# Substitutions in an antibody Fv modelled against an OB-fold protein

The target was an OB-fold domain-containing protein from Pseudomonadota.

Target sequence: MNHELGPEAQFFAFLKQGKFMLQRHRTSHDHVFYPRALHARGTMDDFEWVEASGDGVVYSCTHMRRPAERGGDYTIALIDLAEGPRILSRLVDVEPERVSIAMPVRATILTRSWSSAEPDCPVVAFTPLAPPAPSQGDRS

Starting Fv, numbered sequentially along each chain: VH: QITLKESGPTLVKPTQTLTLTCTVSGFSLTTYSVNWIRQPPGKALEWLGVIYQEDDKDYNAAFMSRLTITKDNSKNQVVLTMNNMDPVDTATYYCARGNVDTFRHTLDYWGQGTLVTVSS VL: DIQMTQSPSSLSASVGDRVTITCKASQDIHYNLAWYQQKPGKAPKLLIYDTFRRETGVPDRFSGSGYGTDFTFTISSLQPEDIATYFCQQLPPAPRTFGQGTKLEIK

Modelled complex:
């Protein structure tokens, strides 16, 4: 990673490598998000980059109506990551009617940004997980 | 037409240094990563390491003390250097393109592989 | 290190059969698993990623399932061109460890 980048720029550089990275406090092992030089628990020197599992659950969601000529409807959600942080993101590849609280989701990286300021920057989004298979310890 | 091709085949004596060159075509090393993987005869594939588009690298911990991966973007070449070769390092060596457009880091295109034999 | 244990190590089946191969991880890897096909004399080819997602161009007879430590790869109706060795691979963020492979032959 380039040694003079700020934490936000480092995060996006990781996304271009296909890595969804979180900051983890070196001592407590608590994970934090959004990427910052200063957190409530310290500075960048107190944190290390770790790759996220990509697993999360929907904490809350909102369906956003938008005319088709402006990109159409989309779903935004607060996602509870398995590592602890709650992040704001979009749900893709799912009908809004099928989104539910506590629904399991998985991170993906899209090459298209919904920010008009940075249209070519990769972004993290979330997709539904397939239903758990019976062999995943849920046998009757 | 995405292609990757490893140099060789190569015969190396024990303690010598292996150098393999992967020449790529149909994609840019400034956009995609390249991985090295090996497969000893009749055994499992072993991931060795990756070089990213920004020259960052990740190595398998078991090999990192003797492994170096470099590249030349203008020549479309990725170079594996492995020091202190031993007969147990005899394997087919592959380079493969890493998909960096997804979270999965999958290996979507592979070279044909090159045989490296380490013997006296 | 995480170990990926594949079974069976070899398998014979007839054209049209349903074929199942399993992969077991020594630690929880969530859905971070891929399946590759390696035909004799060829390099591996990616078939499945994220446990269940087919790579572009992969026939729908190939599928995957599982979560955590237990994963299954299925060919719903075996075809003659499916003679190959199949490998699972753990995907990041964990180490990128491969299973030992399953050699599939046609009876």
């Amino acid at each position: 990673m380039n040694h003079e980048l700020g934490p936000e720029a480092q995060f996006f550089a990781f996304l271009k490598q296909g890595k969804f990275m979180l900051q983890r406090h070196r001592t407590s092992h608590d994970h934090v998000f959004y990427p910052r030089a200063l957190h409530a628990r310290g500075t960048m020197d107190d944190f290390e980059w770790v790759e996220a599992s990509g697993d999360g659950v929907v904490y809350s969601c909102t369906h956003m109506r938008r005319p088709a000529e402006r990109g159409g409807d989309y779903t935004i959600a607060l996602i509870d990551l398995a590592e602890g942080p709650r992040i704001l993101s979009r749900l893709v590849d799912v009908e809004p009617e099928r989104v539910s609280i506590a629904m399991p989701v998985r991170a993906t990286i899209l090459t298209r940004s919904w920010s008009s300021a940075e249209p070519d920057c990769p972004v993290v989004a979330f997709t539904p997980l397939a239903p758990p298979a019976p062999s995943q310890g849920d046998r009757s | 037409q995405i292609t990757l091709k490893e140099s060789g085949p190569t015969l190396v004596k024990p303690t010598q240094t292996l150098t393999l060159t992967c020449t790529v075509s149909g994609f840019s090393l400034t956009t995609y990563s390249v991985n090295w993987i090996r497969q000893p005869p009749g055994k499992a594939l072993e991931w060795l390491g990756v070089i990213y588009q920004e020259d960052d690298k990740d190595y398998n911990a078991a090999f990192m003390s003797r492994l170096t991966i470099t590249k030349d973007n203008s020549k479309n070449q990725v170079v594996l250097t492995m020091n202190n070769m031993d007969p147990v390092d005899t394997a087919t060596y592959y380079c493969a393109r890493g998909n960096v457009d997804t979270f999965r880091h999958t290996l979507d295109y592979w070279g044909q592989g090159t045989l490296v034999t380490v013997s006296s | 290190d995480i170990q990926m244990t594949q079974s069976p190590s070899s398998l014979s089946a007839s054209v049209g059969d349903r074929v199942t191969i399993t992969c077991k991880a020594s630690q929880d890897i969530h859905y971070n698993l891929a399946w590759y096909q390696q035909k004799p004399g060829k390099a591996p080819k990616l078939l499945i990623y994220d446990t269940f997602r087919r790579e572009t161009g992969v026939p729908d007879r190939f599928s995957g399932s599982g979560y955590g430590t237990d994963f299954t790869f299925t060919i719903s109706s075996l075809q003659p061109e499916d003679i190959a060795t199949y490998f699972c691979q753990q995907l990041p963020p964990a180490p990128r460890t491969f299973g030992q492979g399953t050699k599939l032959e046609i009876k």

All structures and binding changes described here were predicted by computation, not observed experimentally.

## The VH loops and their VL neighbours

Variant 1 made the substitution VH E54K at a CDR-H2 position with no steady target contact. It came out behind the starting design in the prediction. The complex could not be modelled with confidence, and the original contacts did not explain the loss.

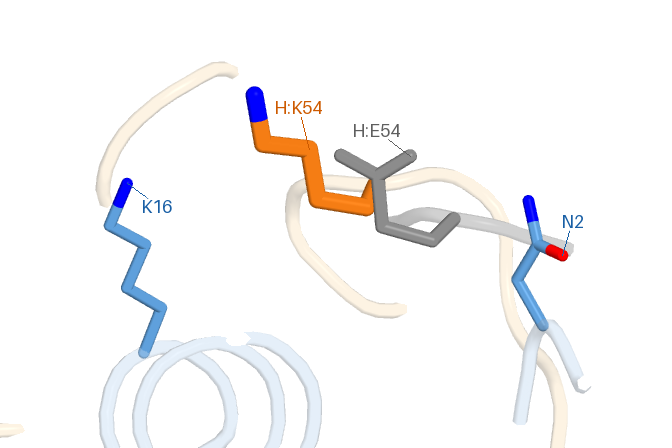
VH E54K near target N2 and K16, with the old side chain gray, the new one orange and target residues blue. Each close-up shows one of several predicted models, with close polar atoms joined by dashes; only those that persist from model to model count as bonds in the text.

Variant 2 combined VH R104Y, VH H105L and VL N32K. In CDR-H3, R104 had hydrogen-bonded to the target A107 backbone, close to the like charge of target R106, while H105 had touched target G18, K19 and E51. VL N32 had hydrogen-bonded to target R106. The variant underperformed in silico and gave no reliable pose. Lost hydrogen bonds and a new lysine near target R106 may have outweighed any relief of repulsion.

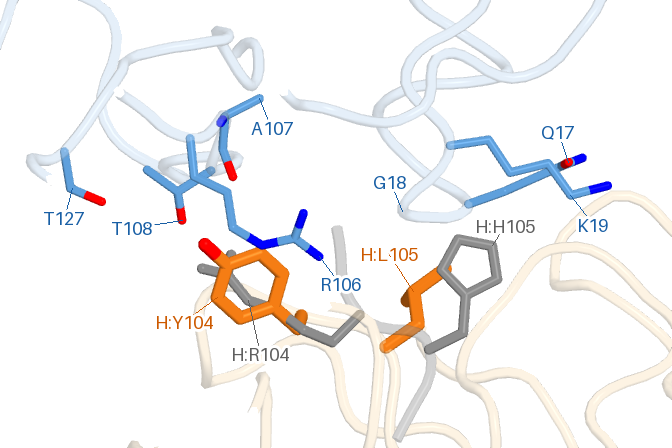
VH R104Y and H105L laid onto the earlier pose, with target G18, K19, R106 and A107.

Variant 3 paired VH Q53T with VH R104K, replacing residues that had hydrogen-bonded to the target backbone at K16 and A107, respectively. It was inferior to the starting design by the score. Its pose was uncertain, but threonine has a shorter reach than glutamine, and lysine presumably preserved the repulsion from target R106.

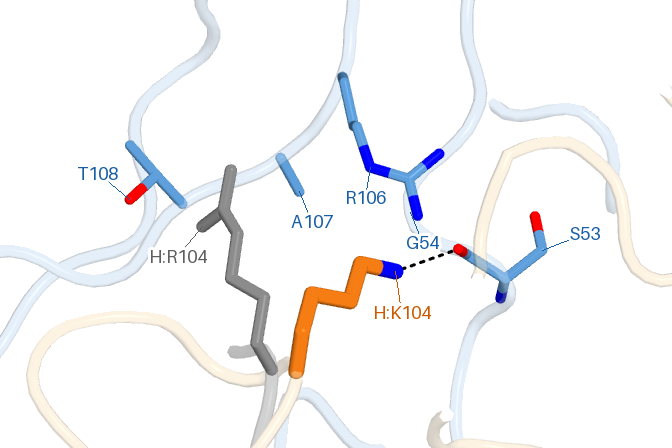
VH R104K with target G54, R106 and A107.

Variant 4 joined VH R104Y, beside target R106 and A107, to VL H30N and F52M. VL H30 had rested against target S53 and hydrogen-bonded to target D55, while VL F52 had touched target A130. The set was predicted to be damaging. No dependable pose emerged, and the loss of the two VL rings could not be separated from the VH change.

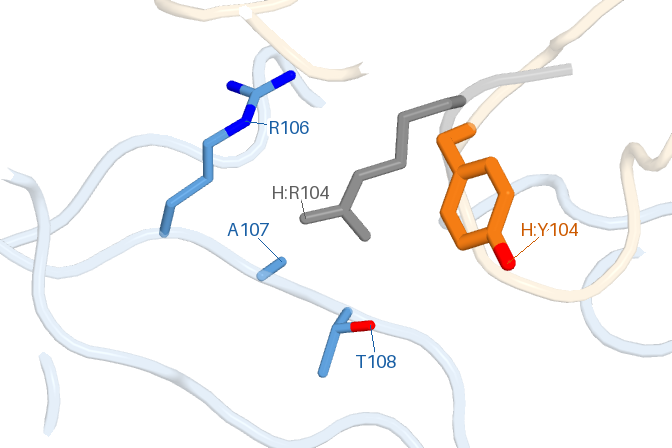
VH R104Y laid onto the earlier pose, with target R106, A107 and T108.

Variant 5 introduced VH Y32D in CDR-H1, where the tyrosine had no persistent target contact. It underperformed the starting design in silico, with no well-defined pose. Contacts offered no explanation, although exchanging a ring for a small acid might have unsettled the loop.

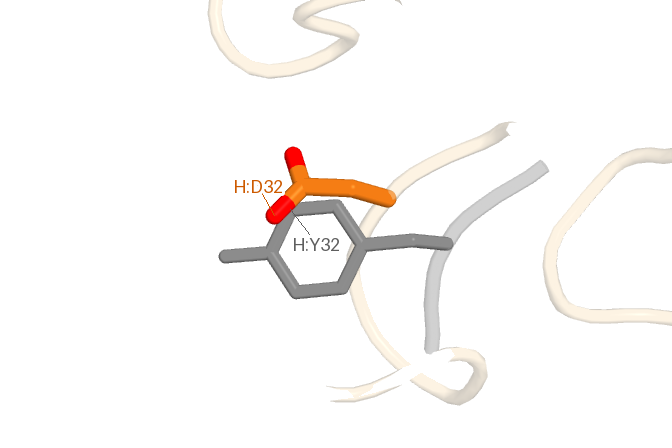
VH Y32D, with no target residue close enough to be drawn.

Variant 6 carried VH Y52H and H105S. VH Y52 had lain against target Q17 and K19, hydrogen-bonding to the latter, and VH H105 had hydrogen-bonded to target G18 and E51. The pair came out behind in the prediction and could not be placed reliably. Two smaller side chains may have left this patch poorly covered.

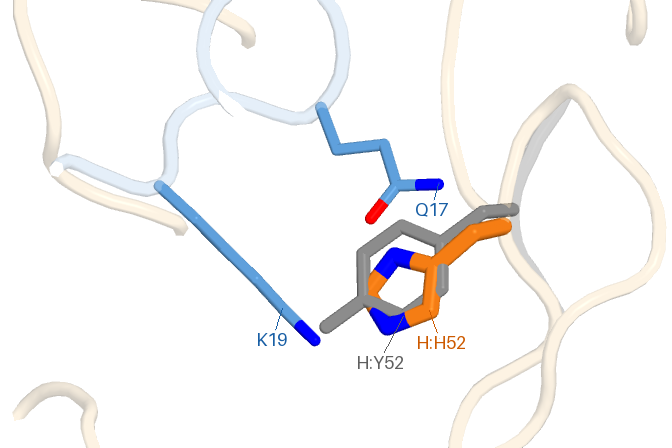
VH Y52H laid onto the earlier pose, with target Q17 and K19.

Variant 7 combined VL H30Y, next to target S53 and D55, with VL P93S, where proline had touched target E51. By the score it was inferior, so the starting design remained the current lead. The pose was unresolved; a disturbed hydrogen bond to target D55 or a more flexible CDR-L3 could have contributed.

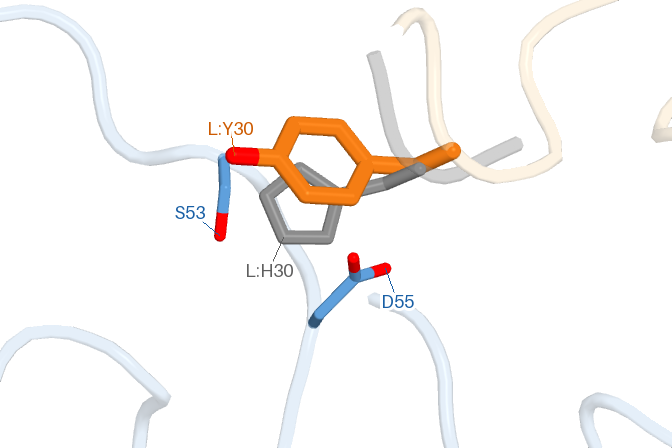
VL H30Y with target S53 and D55.

## CDR-H2 and the tip of CDR-H3

Variant 8 introduced VH Q53I and D101T. The glutamine had hydrogen-bonded to the target K16 backbone, and the aspartate had only grazed target I109 and T111. This variant outperformed the starting design in silico and became the current lead. VH I53 lay against target K16, while VH T101 brushed target I109. VH D56 gained packing against target Q17, and VH F103 against target L15 and G18. Isoleucine may have suited the lysine's aliphatic stem, and a neutral threonine the surroundings of target I109, but neither substitution was tested alone.

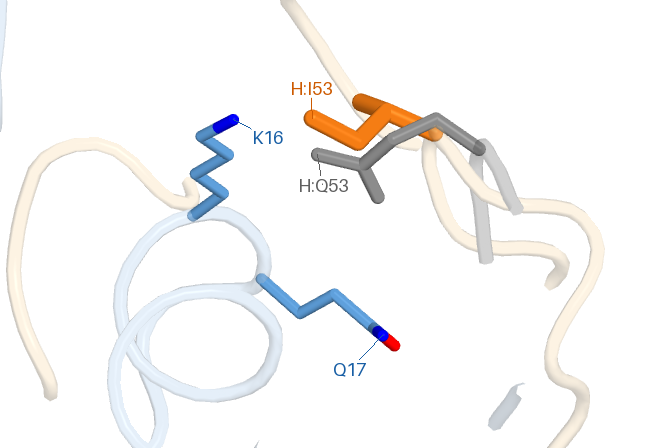
VH Q53I with target K16 and Q17.

Variant 9 added VH E54K and F103V to this lead. The glutamate had made marginal contact with target Q17, whereas the phenylalanine had occupied a largely hydrophobic site including target L15, F20, A107, I109 and V124. The pair was predicted to be tolerated, about level with the current lead, and was not retained. In a shifted pose, VH K54 met target K16 and Q17, and VH V103 covered a smaller patch. Salt bridges formed from VH D56 to target K19 and from VH R104 to target D55. These gains perhaps offset the lost packing at VH I53 and lost hydrogen bonds at VL H30 and N32.

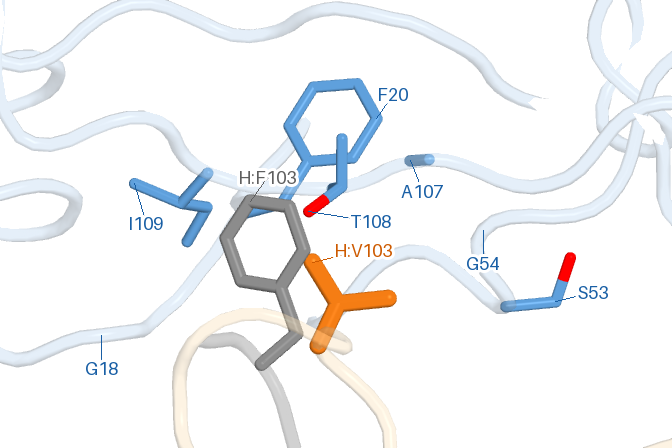
VH F103V with target F20, A107, T108 and I109.

Variant 10 repeated VH E54K and F103V, by target Q17 and the hydrophobic site, and added VL A94L at a CDR-L3 position lacking steady target contact. It came out far behind the current lead in the prediction, without a trustworthy pose. Comparison with variant 9 implicated the leucine, whose bulk may have crowded neighbouring loops in this background.

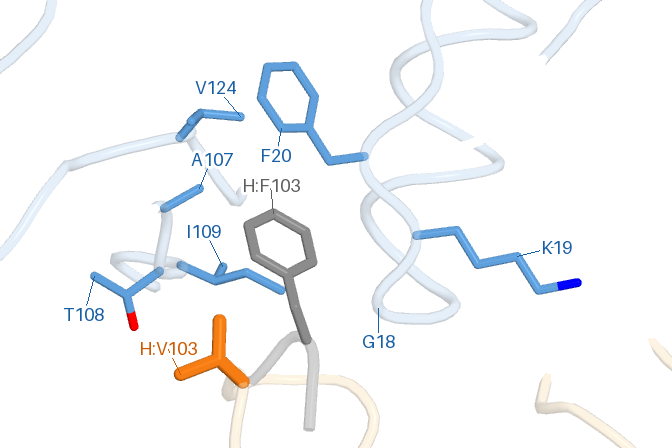
VH F103V laid onto the earlier pose, with target F20, A107, I109 and V124.

Variant 11 altered CDR-H3 through VH V100H, F103V and H105K. The original residues had contacted target Q17, the hydrophobic site and target G18, respectively. The combination was predicted to be severely damaging. No pose was convincing, and changing both flanks while shrinking the central side chain may have left the loop poorly anchored.

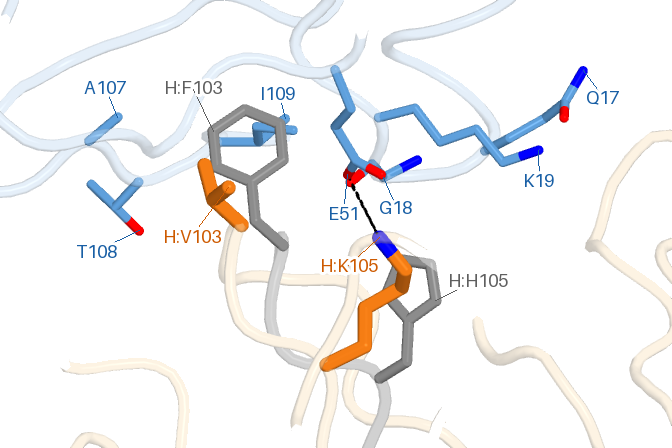
VH F103V and H105K with target G18, K19, E51 and I109.

Variant 12 coupled VH F103V at the hydrophobic site with VL I29V, where isoleucine had no consistent target contact. It was far inferior by the score and yielded no reliable pose. The contacts did not settle why: VL I29 may have supported CDR-L1, or VH V103 may have depended on the VH K54 present in variant 9.

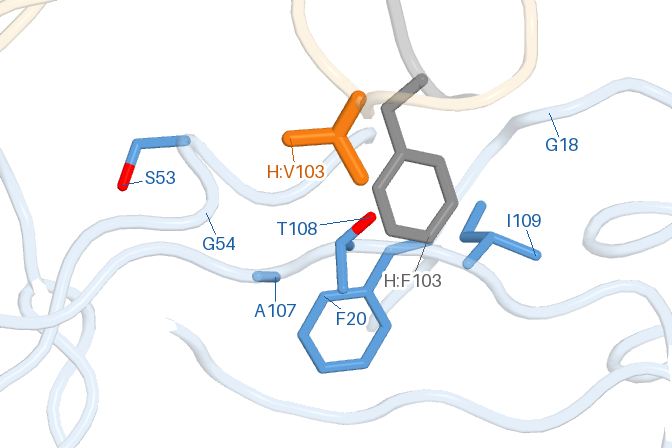
VH F103V with target F20, G54, A107 and I109.

Variant 13 combined VH E54K, F103V and R104P. The first two positions had faced target Q17 and the hydrophobic site, and the arginine had remained close to the positive charge of target R106. The variant came out ahead in the prediction, and all three substitutions entered the current lead. VH P104 now packed against target R106. VH V103 touched target F20, G54, A107 and I109, its backbone hydrogen-bonding to target R106 and A107. The backbones of VH K54 and D55 bonded to target Q17, and VH D56 formed a salt bridge with target K19. Against this, VH H105 lost its packing on target G18, VL H30 lost its bond to target D55, and VH D58 approached the like charge of target E51.

Only the proline distinguished this design from variant 9. It probably both relieved repulsion and shaped the loop for backbone pairing. Removing the charge with tyrosine had not rescued variants 2 and 4, although those carried other substitutions.

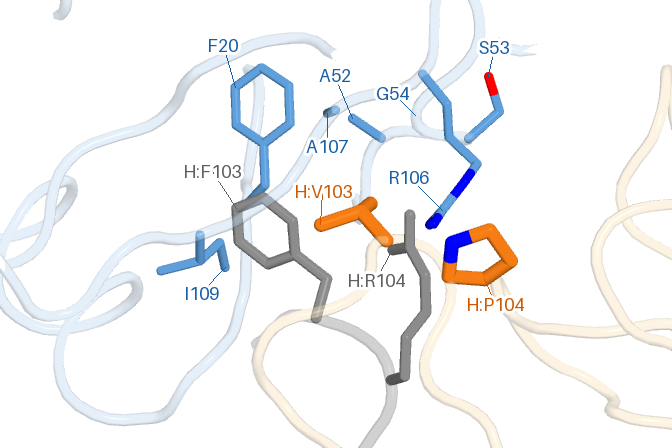
VH F103V and R104P with target F20, G54, R106, A107 and I109.

## Around target Q17 and the adjoining hydrophobic site

Variant 14 introduced VH S33I in CDR-H1, where serine had made no lasting target contact. It was predicted to be advantageous and became the current lead. The isoleucine only skimmed target Q17, but VH I53 gained a main-chain hydrogen bond with that residue's backbone. The benefit may therefore have been indirect, with the larger side chain helping to position CDR-H2.

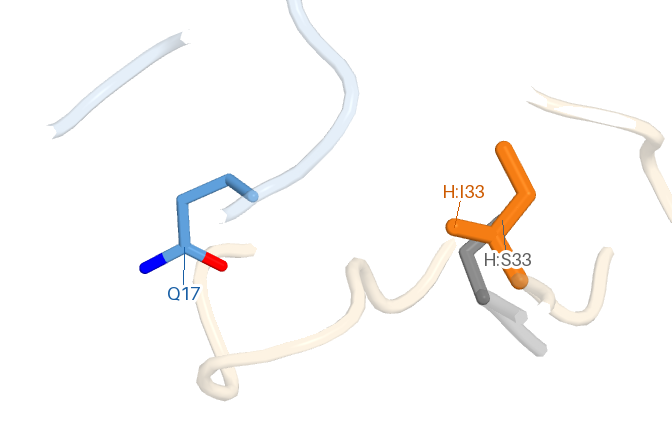
VH S33I with target Q17.

Variant 15 used VH Y52F to remove the hydroxyl from a ring lying against target Q17 and K19. It performed about as well as the current lead in silico and was not carried forward. Phenylalanine kept both contacts, and salt bridges appeared from VH D58 to target K19 and from VL R18 to target D138. In this background the ring seemed to matter more than its hydroxyl.

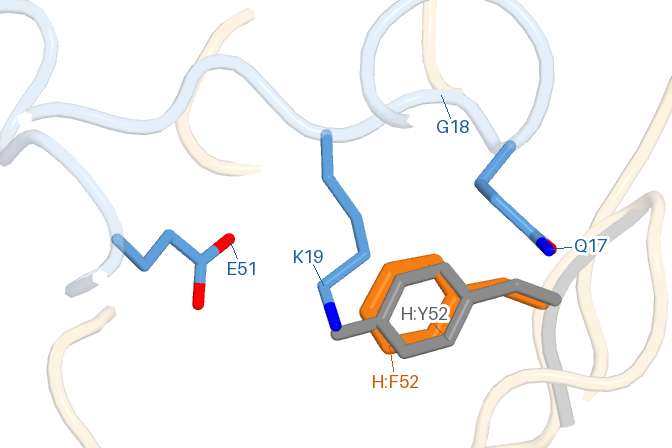
VH Y52F with target Q17, G18, K19 and E51.

Variant 16 combined VH I53L, the reversion VH V103F and VL P93N. The replaced residues had contacted target Q17, the hydrophobic site and target S53, respectively. The variant fell far behind the current lead in the prediction. VH L53 preserved the contacts with target Q17, but VL N93 had no stable target partner, and backbone pairing was lost between VH 103 and target A107 and between VH T101 and target I109. The larger ring may have fitted poorly beside VH P104, although no single substitution could be blamed.

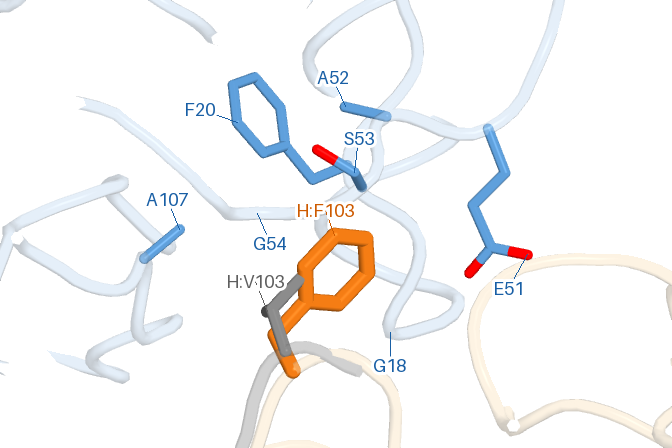
VH V103F with target F20, E51, G54 and A107.

## The interface as a whole

Variant 14 was the best design overall, far superior to the starting Fv by the score. It carried VH S33I, Q53I, E54K, D101T, F103V and R104P, with VL unchanged.

Final sequence: VH: QITLKESGPTLVKPTQTLTLTCTVSGFSLTTYIVNWIRQPPGKALEWLGVIYIKDDKDYNAAFMSRLTITKDNSKNQVVLTMNNMDPVDTATYYCARGNVTTVPHTLDYWGQGTLVTVSS VL: DIQMTQSPSSLSASVGDRVTITCKASQDIHYNLAWYQQKPGKAPKLLIYDTFRRETGVPDRFSGSGYGTDFTFTISSLQPEDIATYFCQQLPPAPRTFGQGTKLEIK

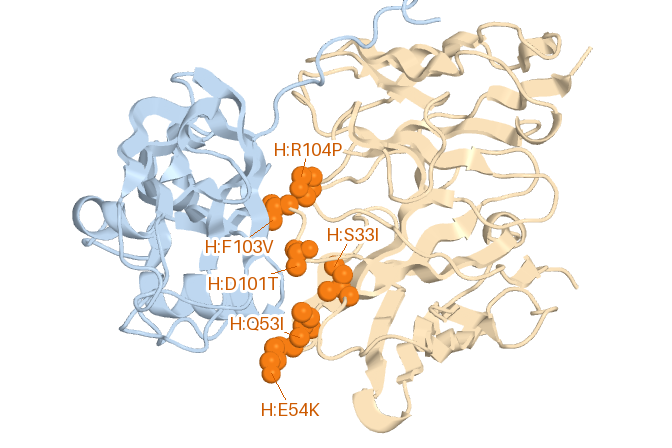
The final complex, with the target pale blue, the binder pale orange and side chains that differ from the start as orange spheres.

The predictions favored a CDR-H3 that paired its backbone with target A107 and I109, using a neutral threonine at VH 101, a compact hydrophobic valine at VH 103 and proline instead of a positive charge at VH 104. They also favored a CDR-H2 that enclosed target Q17 and K19, with an aromatic ring at VH 52, an aliphatic residue at VH 53 and an acid at VH 56, apparently supported by VH I33. VH K54 and V103 were part of an improvement only alongside VH P104.

On the VL side, the preferred model kept VL N32 and D50 as polar and acidic partners for target R106, VL R96 opposite target E51, and the rings of VL Y31 and F52 against target L129. The predictions disfavored an acid at VH 32, leucine at VL 94, and every tested combination that replaced VH H105, VL H30 or VL P93, although those three positions were never varied alone.